Designing a minibinder against SsuB

A tryptophan sits on a surface loop of the aliphatic sulfonates import ATP-binding protein SsuB, from Eubacteriales, offering a broad aromatic ring to a binding partner. Here we compare variants of a 94-residue minibinder directed at that surface. All structures and effects on binding come from computational prediction, not from laboratory measurement.

Target sequence: MNIRIRNLSKSYGKEEIFKNFNIEFHDDKINCIIGRSGCGKSTLLNIIAKLTEVQSGEISGISLKDISYVFQEDRLIEWITVKENLEIALKGYFDKTIINEKVDEVLKLVGIYDIKNKYPNALSGGMRQRVNIARAFGKPSKVILMDEPFKSLDYKLKYTIIDEFKNLLEKEKRMVILVTHDLDEAIYFRGNIFVLKNKPAEIAGVFNENLDKCKDKILEIM

Starting binder: MSKQEKVLKLVKRVLRPQFEELLEAYDKIEDEEEAIEYGKTLDKPSEEYMKKSGLEPTEDTIEMTDLLMRAIRGAGPFYSLEEVKEILRRLIEN

Here is the predicted structure of the unmutated complex.
């Protein structure tokens, strides 16, 4: 499965974000897009998800129905339980006779079955993020887009949750396109790293092997 | 029953006609792009409207109304069209 972006141009008023921009994503490894704040990372995800219109260019290899999205800001429905949040998310994909089994299954996979009857405001930031991942992963989507999904987590908890997410992907493969400003996260995934820089955005480098040895070079070109 | 649950129950009861009208509007929408554009047009009821509907605009009721409307405006990849309709159904029935 490949997602191709060809000759993409996007501006907000006078500010050019992309000008004749090209990129291709493969499903062989997790795809991480890194760069400084404001370099167009979130704009790129929103374009792929068709949340944002473009001036020109083509996107191929994807349809809206195949996308799950883990957003940077909190997306939990605060006035219903964790279980109900997942029921709403999964209702369009599973028969009413098995939906409760599917909800229980995904909550067990992310290690939060015991909090299924709690409301989101009673959860730690890490537990909230596990619900967000469960919500996105529980959908039978082909592609998961993730916008700074671990930003608000402390160091130890962040890598625990990253390991859990990697284990989910081993059990059920999806194409993942993840944006982050944290190079250590990107290296830890051992995937494809795309470095975005400048305005209009350019691919300053692509790294997919010997990532630990590339860290200083990547930091230099960010 | 917690304070938050009492406020939610009150807001749901008073604003039910608005939620029914919104569900009818979303039921006429066929694709996610149209739903995204419709959601962008939505705003929470004004404090004046809340008073006319019998809902006293306190910090608690204003906050709850805002929370409910943010979920409903989330059509698209935030909440799919079907998810928004299900949220509205639960607001109307519960």
């Amino acid at each position: 499965m490949n997602i191709r972006i060809r000759n993409l141009s996007k501006s907000y008023g006078k500010e050019e974000i992309f000008k004749n921009f090209n990129i291709e994503f493969h499903d062989d490894k997790i795809n991480c897009i890194i760069g400084r704040s404001g370099c167009g990372k979130s704009t790129l995800l929103n374009i792929i998800a068709k949340l944002t219109e473009v001036q020109s260019g083509e996107i191929s290899g994807i349809s809206l129905k195949d996308i799950s999205y883990v957003f940077q800001e909190d997306r939990l429905i605060e006035w219903i339980t964790v279980k109900e949040n997942l029921e709403i998310a999964l209702k369009g994909y599973f028969d009413k006779t098995i939906i409760n089994e599917k909800v229980d299954e995904v909550l067990k996979l992310v290690g939060i079955y015991d909090i299924k009857n709690k409301y989101p405001n009673a959860l730690s930031g890490g537990m909230r993020q596990r619900v967000n991942i469960a919500r996105a992963f529980g959908k039978p989507s082909k592609v998961i887009l993730m916008d700074e999904p671990f930003k608000s987590l402390d160091y130890k908890l962040k890598y625990t949750i990253i390991d859990e997410f990697k284990n989910l992907l081993e059990k059920e493969k999806r194409m993942v396109i993840l944006v982050t400003h944290d190079l250590d996260e990107a290296i830890y995934f051992r995937g494809n790293i795309f470095v975005l820089k400048n305005k209009p955005a350019e691919i300053a480098g692509v790294f997919n092997e010997n990532l630990d040895k590339c860290k200083d070079k990547i930091l230099e070109i960010m | 029953m917690s304070k938050q649950e009492k406020v939610l129950k009150l807001v749901k009861r008073v604003l039910r006609p608005q939620f029914e009208e919104l569900l009818e509007a979303y039921d006429k929408i066929e694709d996610e792009e149209e739903a995204i554009e419709y959601g962008k047009t939505l705003d929470k009821p004004s404090e004046e409207y809340m008073k006319k509907s019998g809902l006293e605009p306190t910090e608690d009721t204003i906050e709850m109304t805002d929370l409910l409307m943010r979920a409903i405006r989330g059509a698209g990849p935030f909440y799919s069209l079907e998810e928004v309709k299900e949220i509205l159904r639960r607001l109307i029935e519960n």

In the starting model, binder residues L8, L68, I87 and L91 gather around that tryptophan, target W79. Binder helix 5 also presents charged side chains to the target, while the loop before it lies against target L51, F71 and R75. Each candidate is made from the current lead, the best design so far, and compared with it. Mutations carry forward only when a candidate takes the lead.

What does E83D do? Binder E83, on helix 5, rests against target I88 and A89 and forms a salt bridge with target K139.

Prediction: The mutation is expected to diminish binding, and the model cannot place this candidate with confidence. Aspartate keeps the charge but is one carbon shorter, so it may not reach the lysine as well.

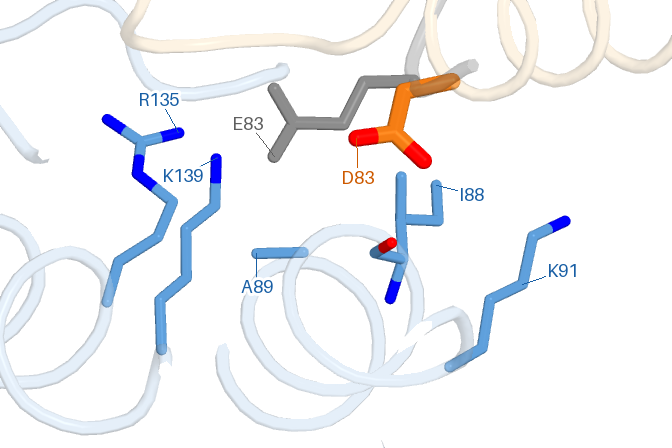
Binder E83D, with the old side chain in gray, the new one in orange, and target I88, A89, K91, R135 and K139 in blue. Only one of the repeated predictions is pictured each time, with dashes for its possible hydrogen bonds; some don't hold up in repeat predictions, and the text doesn't count them.

Binder L68, on helix 4, lies against target W79. How does L68Y fare?

Prediction: Tyrosine is predicted to boost binding, and this candidate becomes the current lead. Y68 meets the same tryptophan, and its ring may offer the indole a better-fitting surface than leucine does.

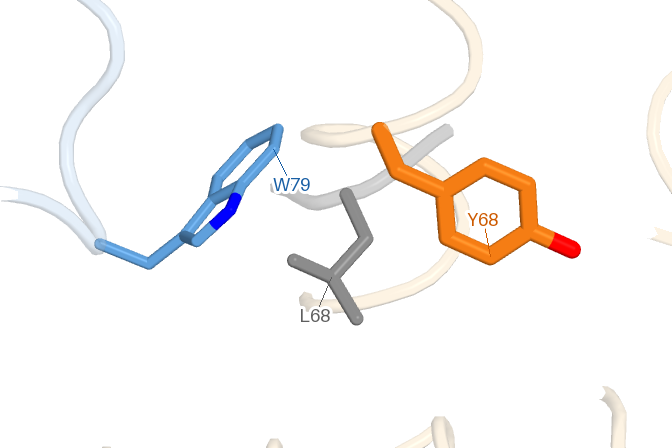
Binder L68Y beside target W79.

What follows from combining Q4N and P77I? Binder Q4, on helix 1, grazes target E78, W79 and N121, while binder P77, in the loop, sits against target A49 and L51.

Prediction: Together they diminish modelled binding, and no reliable pose emerges. Isoleucine may be too bulky for this part of the loop, or the shorter amide may be responsible; the two effects cannot be separated.

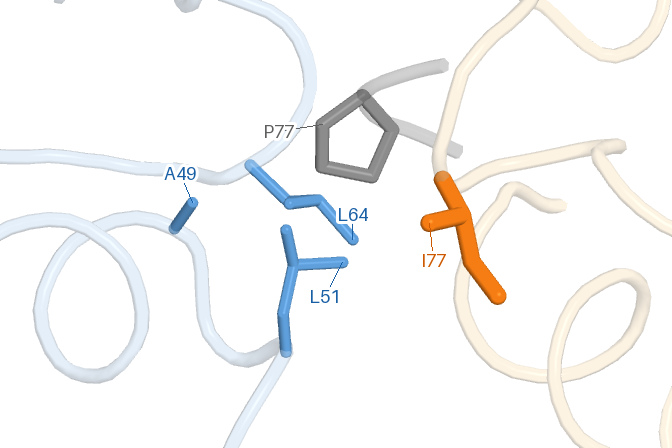
Binder P77I, laid onto the earlier design's pose, with target A49, L51 and L64.

What if E5D and E86D shorten two glutamates? Binder E5, on helix 1, brushes target Y119. Binder E86, on helix 5, contacts target I88 and K91 and forms a salt bridge with the latter.

Prediction: The pair is predicted to diminish binding. D86 keeps the salt bridge but loses I88, and D5 has no steady partner. Lost reach is a plausible cause at either position.

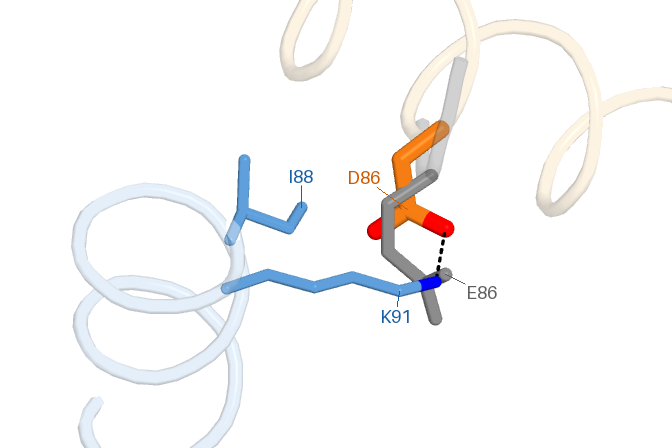
Binder E86D with target I88 and K91.

How does E86Y fare, putting a neutral ring in place of the binder glutamate that touches target I88 and pairs with target K91?

Prediction: Computed binding diminishes. Tyrosine still touches both residues, but the salt bridge is gone, and binder R90 loses contact with target I88. This suggests that filling the space does not substitute for a negative charge beside the lysine.

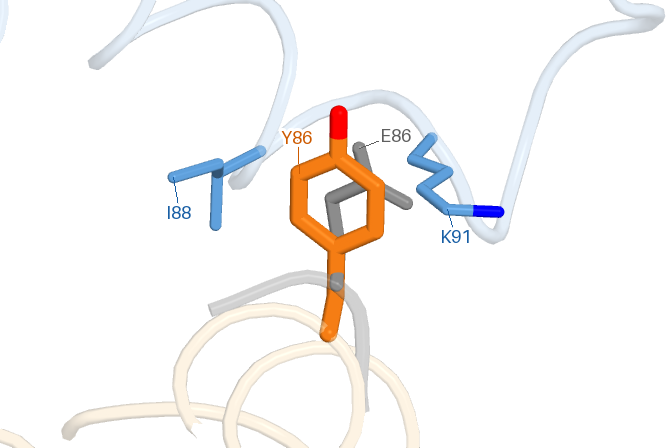
Binder E86Y with target I88 and K91.

Binder A71, on helix 4, only skims target W79. What is the effect of A71I?

Prediction: Isoleucine is predicted to diminish binding. It makes nonpolar contact with target I77 and W79, so the contacts alone do not explain the result. It may be somewhat larger than the space comfortably allows.

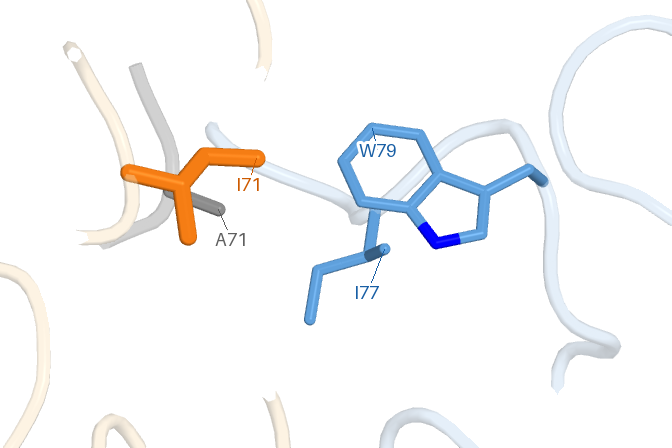
Binder A71I with target I77 and W79.

What about A71F, which puts an aromatic ring in place of that same binder alanine at the edge of target W79?

Prediction: Modelled binding diminishes sharply, and the candidate has no dependable placement. Limited room would account for this too, since a large, rigid ring is harder to accommodate than isoleucine.

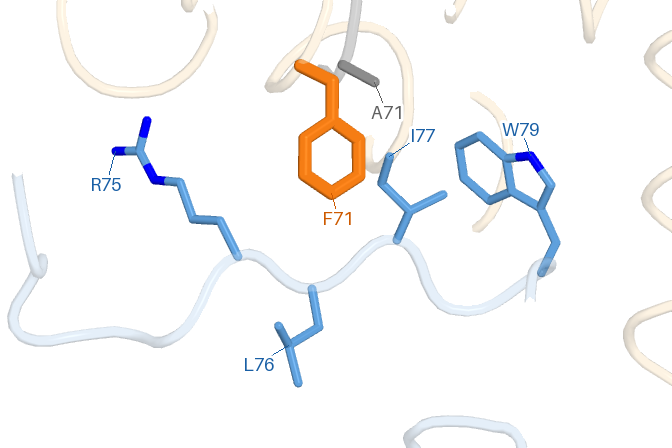
Binder A71F with target R75, L76, I77 and W79.

How do E82D and R90V act together on helix 5? Binder E82 has no lasting target contact, whereas binder R90 forms salt bridges with target E84 and E87 and leans on target I88.

Prediction: This candidate is predicted to diminish binding greatly, and its pose is uncertain. A short, nonpolar valine may suit the acidic patch poorly, and both new residues are weaker helix formers than those they replace. Neither mutation can be blamed alone.

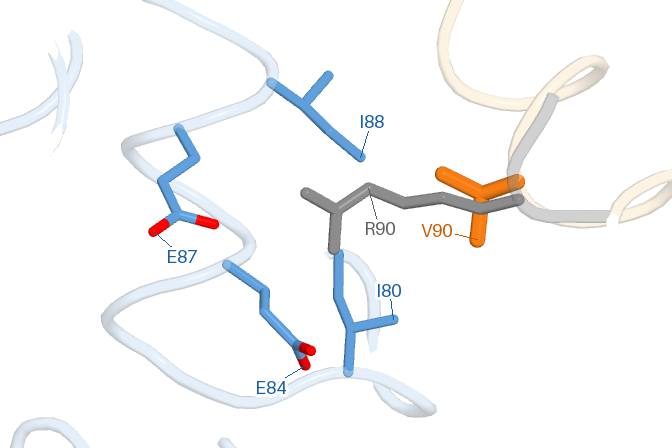
Binder R90V with target I80, E84, E87 and I88.

What happens when R90H alone replaces that binder arginine, the partner of target E84, E87 and I88?

Prediction: Binding is expected to stay about the same, and the current lead keeps R90. Histidine loses the salt bridges and makes only glancing contact with target W79, I80 and E84. Those bridges may contribute little overall, as is common for ion pairs exposed to water.

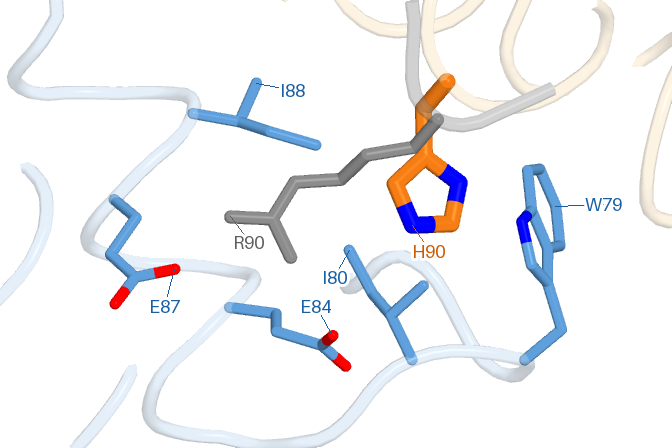
Binder R90H with target W79, I80, E84, E87 and I88.

Binder F78, in the loop, rests on target F71 and R75, and its backbone forms a hydrogen bond with target R135. What does F78W do?

Prediction: Computed binding is essentially unchanged, so F78 stays. Tryptophan keeps the contacts with F71 and R75 but lacks the hydrogen bond, while binder Q4 settles against target W79. The gain and loss may offset each other.

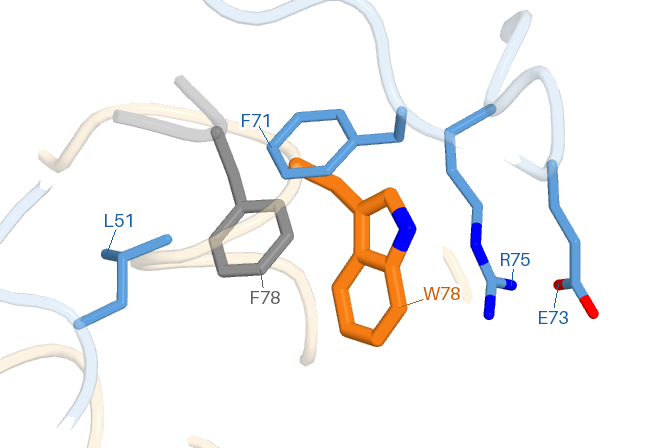
Binder F78W with target L51, F71, E73 and R75.

What is the effect of E86K, which reverses the charge of the binder glutamate lying by target I88 and paired with target K91?

Prediction: Lysine is predicted to diminish binding severely, and the model finds no convincing pose. Repulsion between the two lysines is the likely reason, consistent with the milder setback from neutral tyrosine.

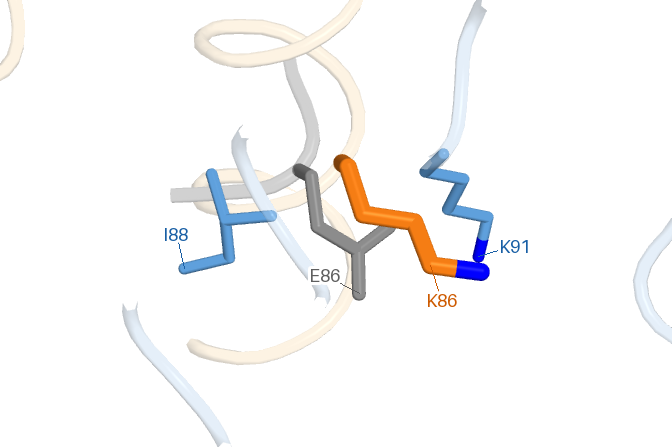
Binder E86K, laid onto the earlier design's pose, with target I88 and K91.

Binder Y68 contacts target W79, and binder P77 contacts target A49 and L51. How does a candidate with Y68I and P77A compare?

Prediction: The combination boosts predicted binding, and both mutations pass into the current lead. I68 stays against W79, while A77 only lightly touches target L51 and F71. These contacts do not explain the gain. Isoleucine might fit the ring better, or removing proline might let the loop relax, but neither effect is isolated.

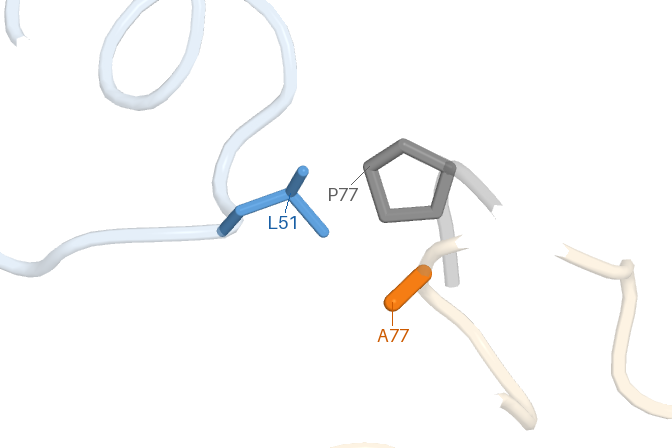
Binder P77A beside target L51, with the old binder laid onto the new pose.

In the current lead, binder Q4 forms hydrogen bonds with target N121 and the backbone of target E78. What does Q4K do?

Prediction: The swap is expected to diminish binding. Lysine makes neither bond and merely grazes N121. Binder E5 also loses its hydrogen bond to target Y119, and binder A71 its contact with target W79. A new salt bridge between binder K40 and target E53 apparently fails to compensate.

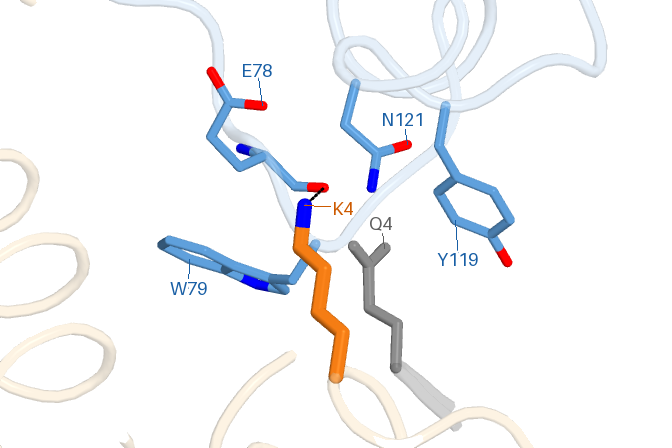
Binder Q4K with target E78, W79, Y119 and N121.

Binder A71 sits against target W79 in the current lead. How does A71V fare?

Prediction: Valine is predicted to boost binding and joins the current lead. It reaches both target I77 and W79, and binder Y79 gains contact with target R75. Valine probably fills a space that isoleucine and phenylalanine overfill, although those were tried with different residues at binder positions 68 and 77.

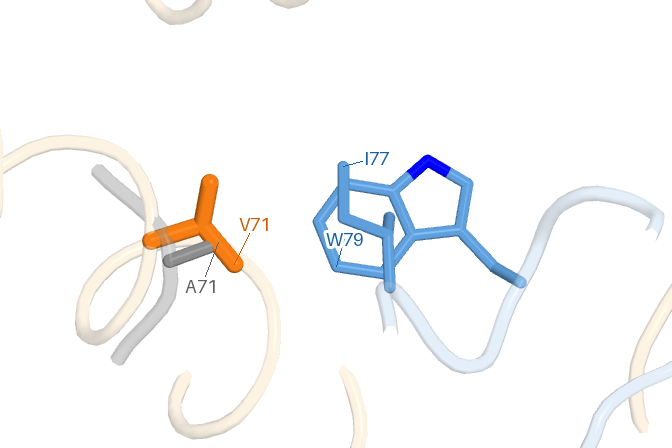
Binder A71V with target I77 and W79.

What does E83D do in this setting, where binder E83 touches target I88 and A89 and forms salt bridges with both target R135 and K139?

Prediction: Modelled binding diminishes steeply. Aspartate retains only the I88 contact, and binder Y79 no longer lies against target R75. The charge is the same, so glutamate's extra length seems necessary to reach the two basic residues.

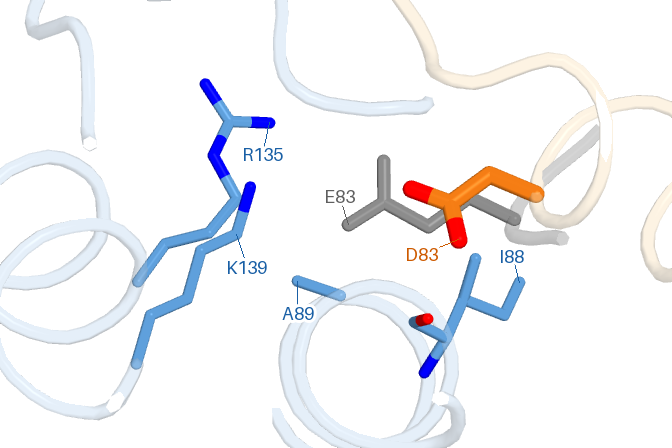
Binder E83D with target I88, A89, R135 and K139.

On helix 4, binder L67 lies against target E78 and W79, and binder I68 against W79. What comes of L67V with I68K?

Prediction: The pair is predicted to diminish binding strongly, leaving no trustworthy pose. Lysine may bring a charge into the nonpolar cluster around the tryptophan, and valine may fall short of leucine's contacts. Their separate shares are unknown.

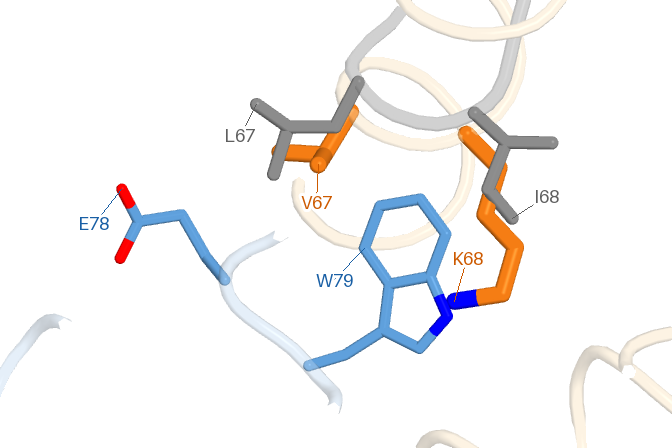
Binder L67V and I68K with target E78 and W79.

Binder I87, on helix 5, touches target I77, W79 and I88. How does I87R compare?

Prediction: Computed binding is greatly diminished, and the binder's placement is unreliable. Arginine would put a long, charged side chain among nonpolar neighbours, probably at a cost in both fit and lost hydration.

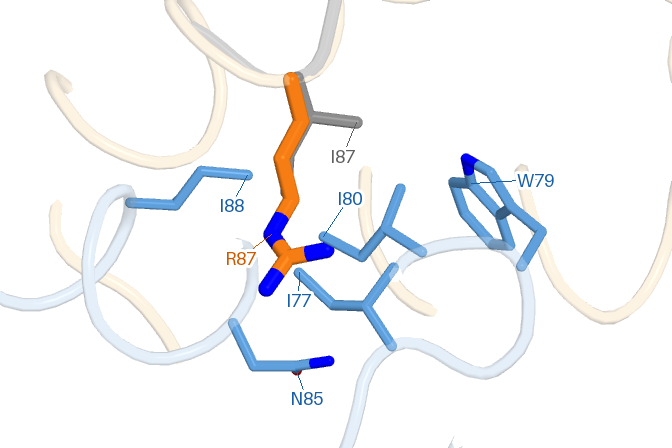
Binder I87R, laid onto the earlier design's pose, with target I77, W79, I80, N85 and I88.

What results from Q4N with F78P? Binder Q4 has hydrogen bonds to target N121 and the target E78 backbone, and binder F78 rests on target F71 and R75.

Prediction: These mutations are expected to diminish binding. N4 loses both bonds and just brushes N121, while P78 keeps phenylalanine's partners. Binder A77 gains contact with target L51, but binder L91 parts from target W79. The shorter amide may be at fault, though proline could also reshape the loop.

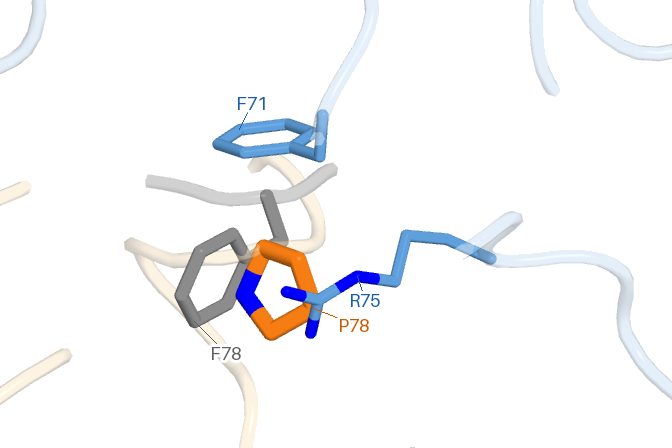
Binder F78P with target F71 and R75.

The best design overall is the candidate that adds A71V. It differs from the start by L68I, A71V and P77A, which together are predicted to boost binding greatly, and its interface is modelled with confidence.

Final binder: MSKQEKVLKLVKRVLRPQFEELLEAYDKIEDEEEAIEYGKTLDKPSEEYMKKSGLEPTEDTIEMTDLIMRVIRGAGAFYSLEEVKEILRRLIEN

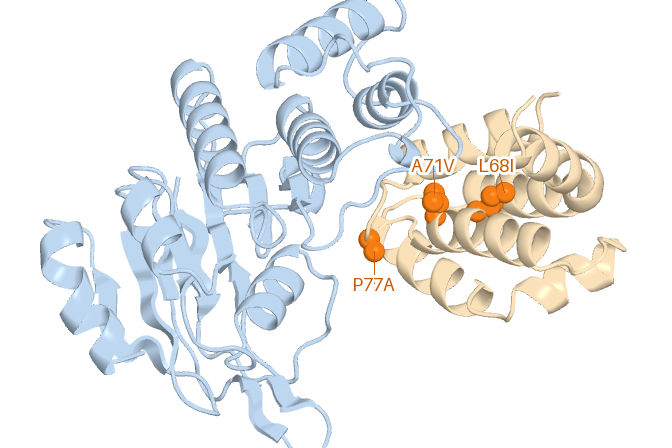
The final complex, with the target in pale blue, the binder in pale orange, and the side chains that differ from the start as orange spheres.

The predictions favor a close-fitting nonpolar cluster around target W79 and neighbouring I77, built from binder L8, L67, I68, V71, I87 and L91. Valine is the best residue tried at binder position 71, and position 68 accepts tyrosine or, alongside A77, isoleucine. In the binder loop, either phenylalanine or tryptophan at 78 suits target F71 and R75, while binder Y79 bonds to the backbone of R75.

Around that cluster, they favor polar side chains with enough reach: binder E83 for target R135 and K139, binder E86 for target K91, and binder Q4 for target E78 and N121. Binder position 90 tolerates arginine or histidine. The changes to avoid in the binder, by these predictions, are charges within the nonpolar cluster, side chains larger than valine at 71, aspartate at 83, lysine at 4, and removal or reversal of the negative charge at 86.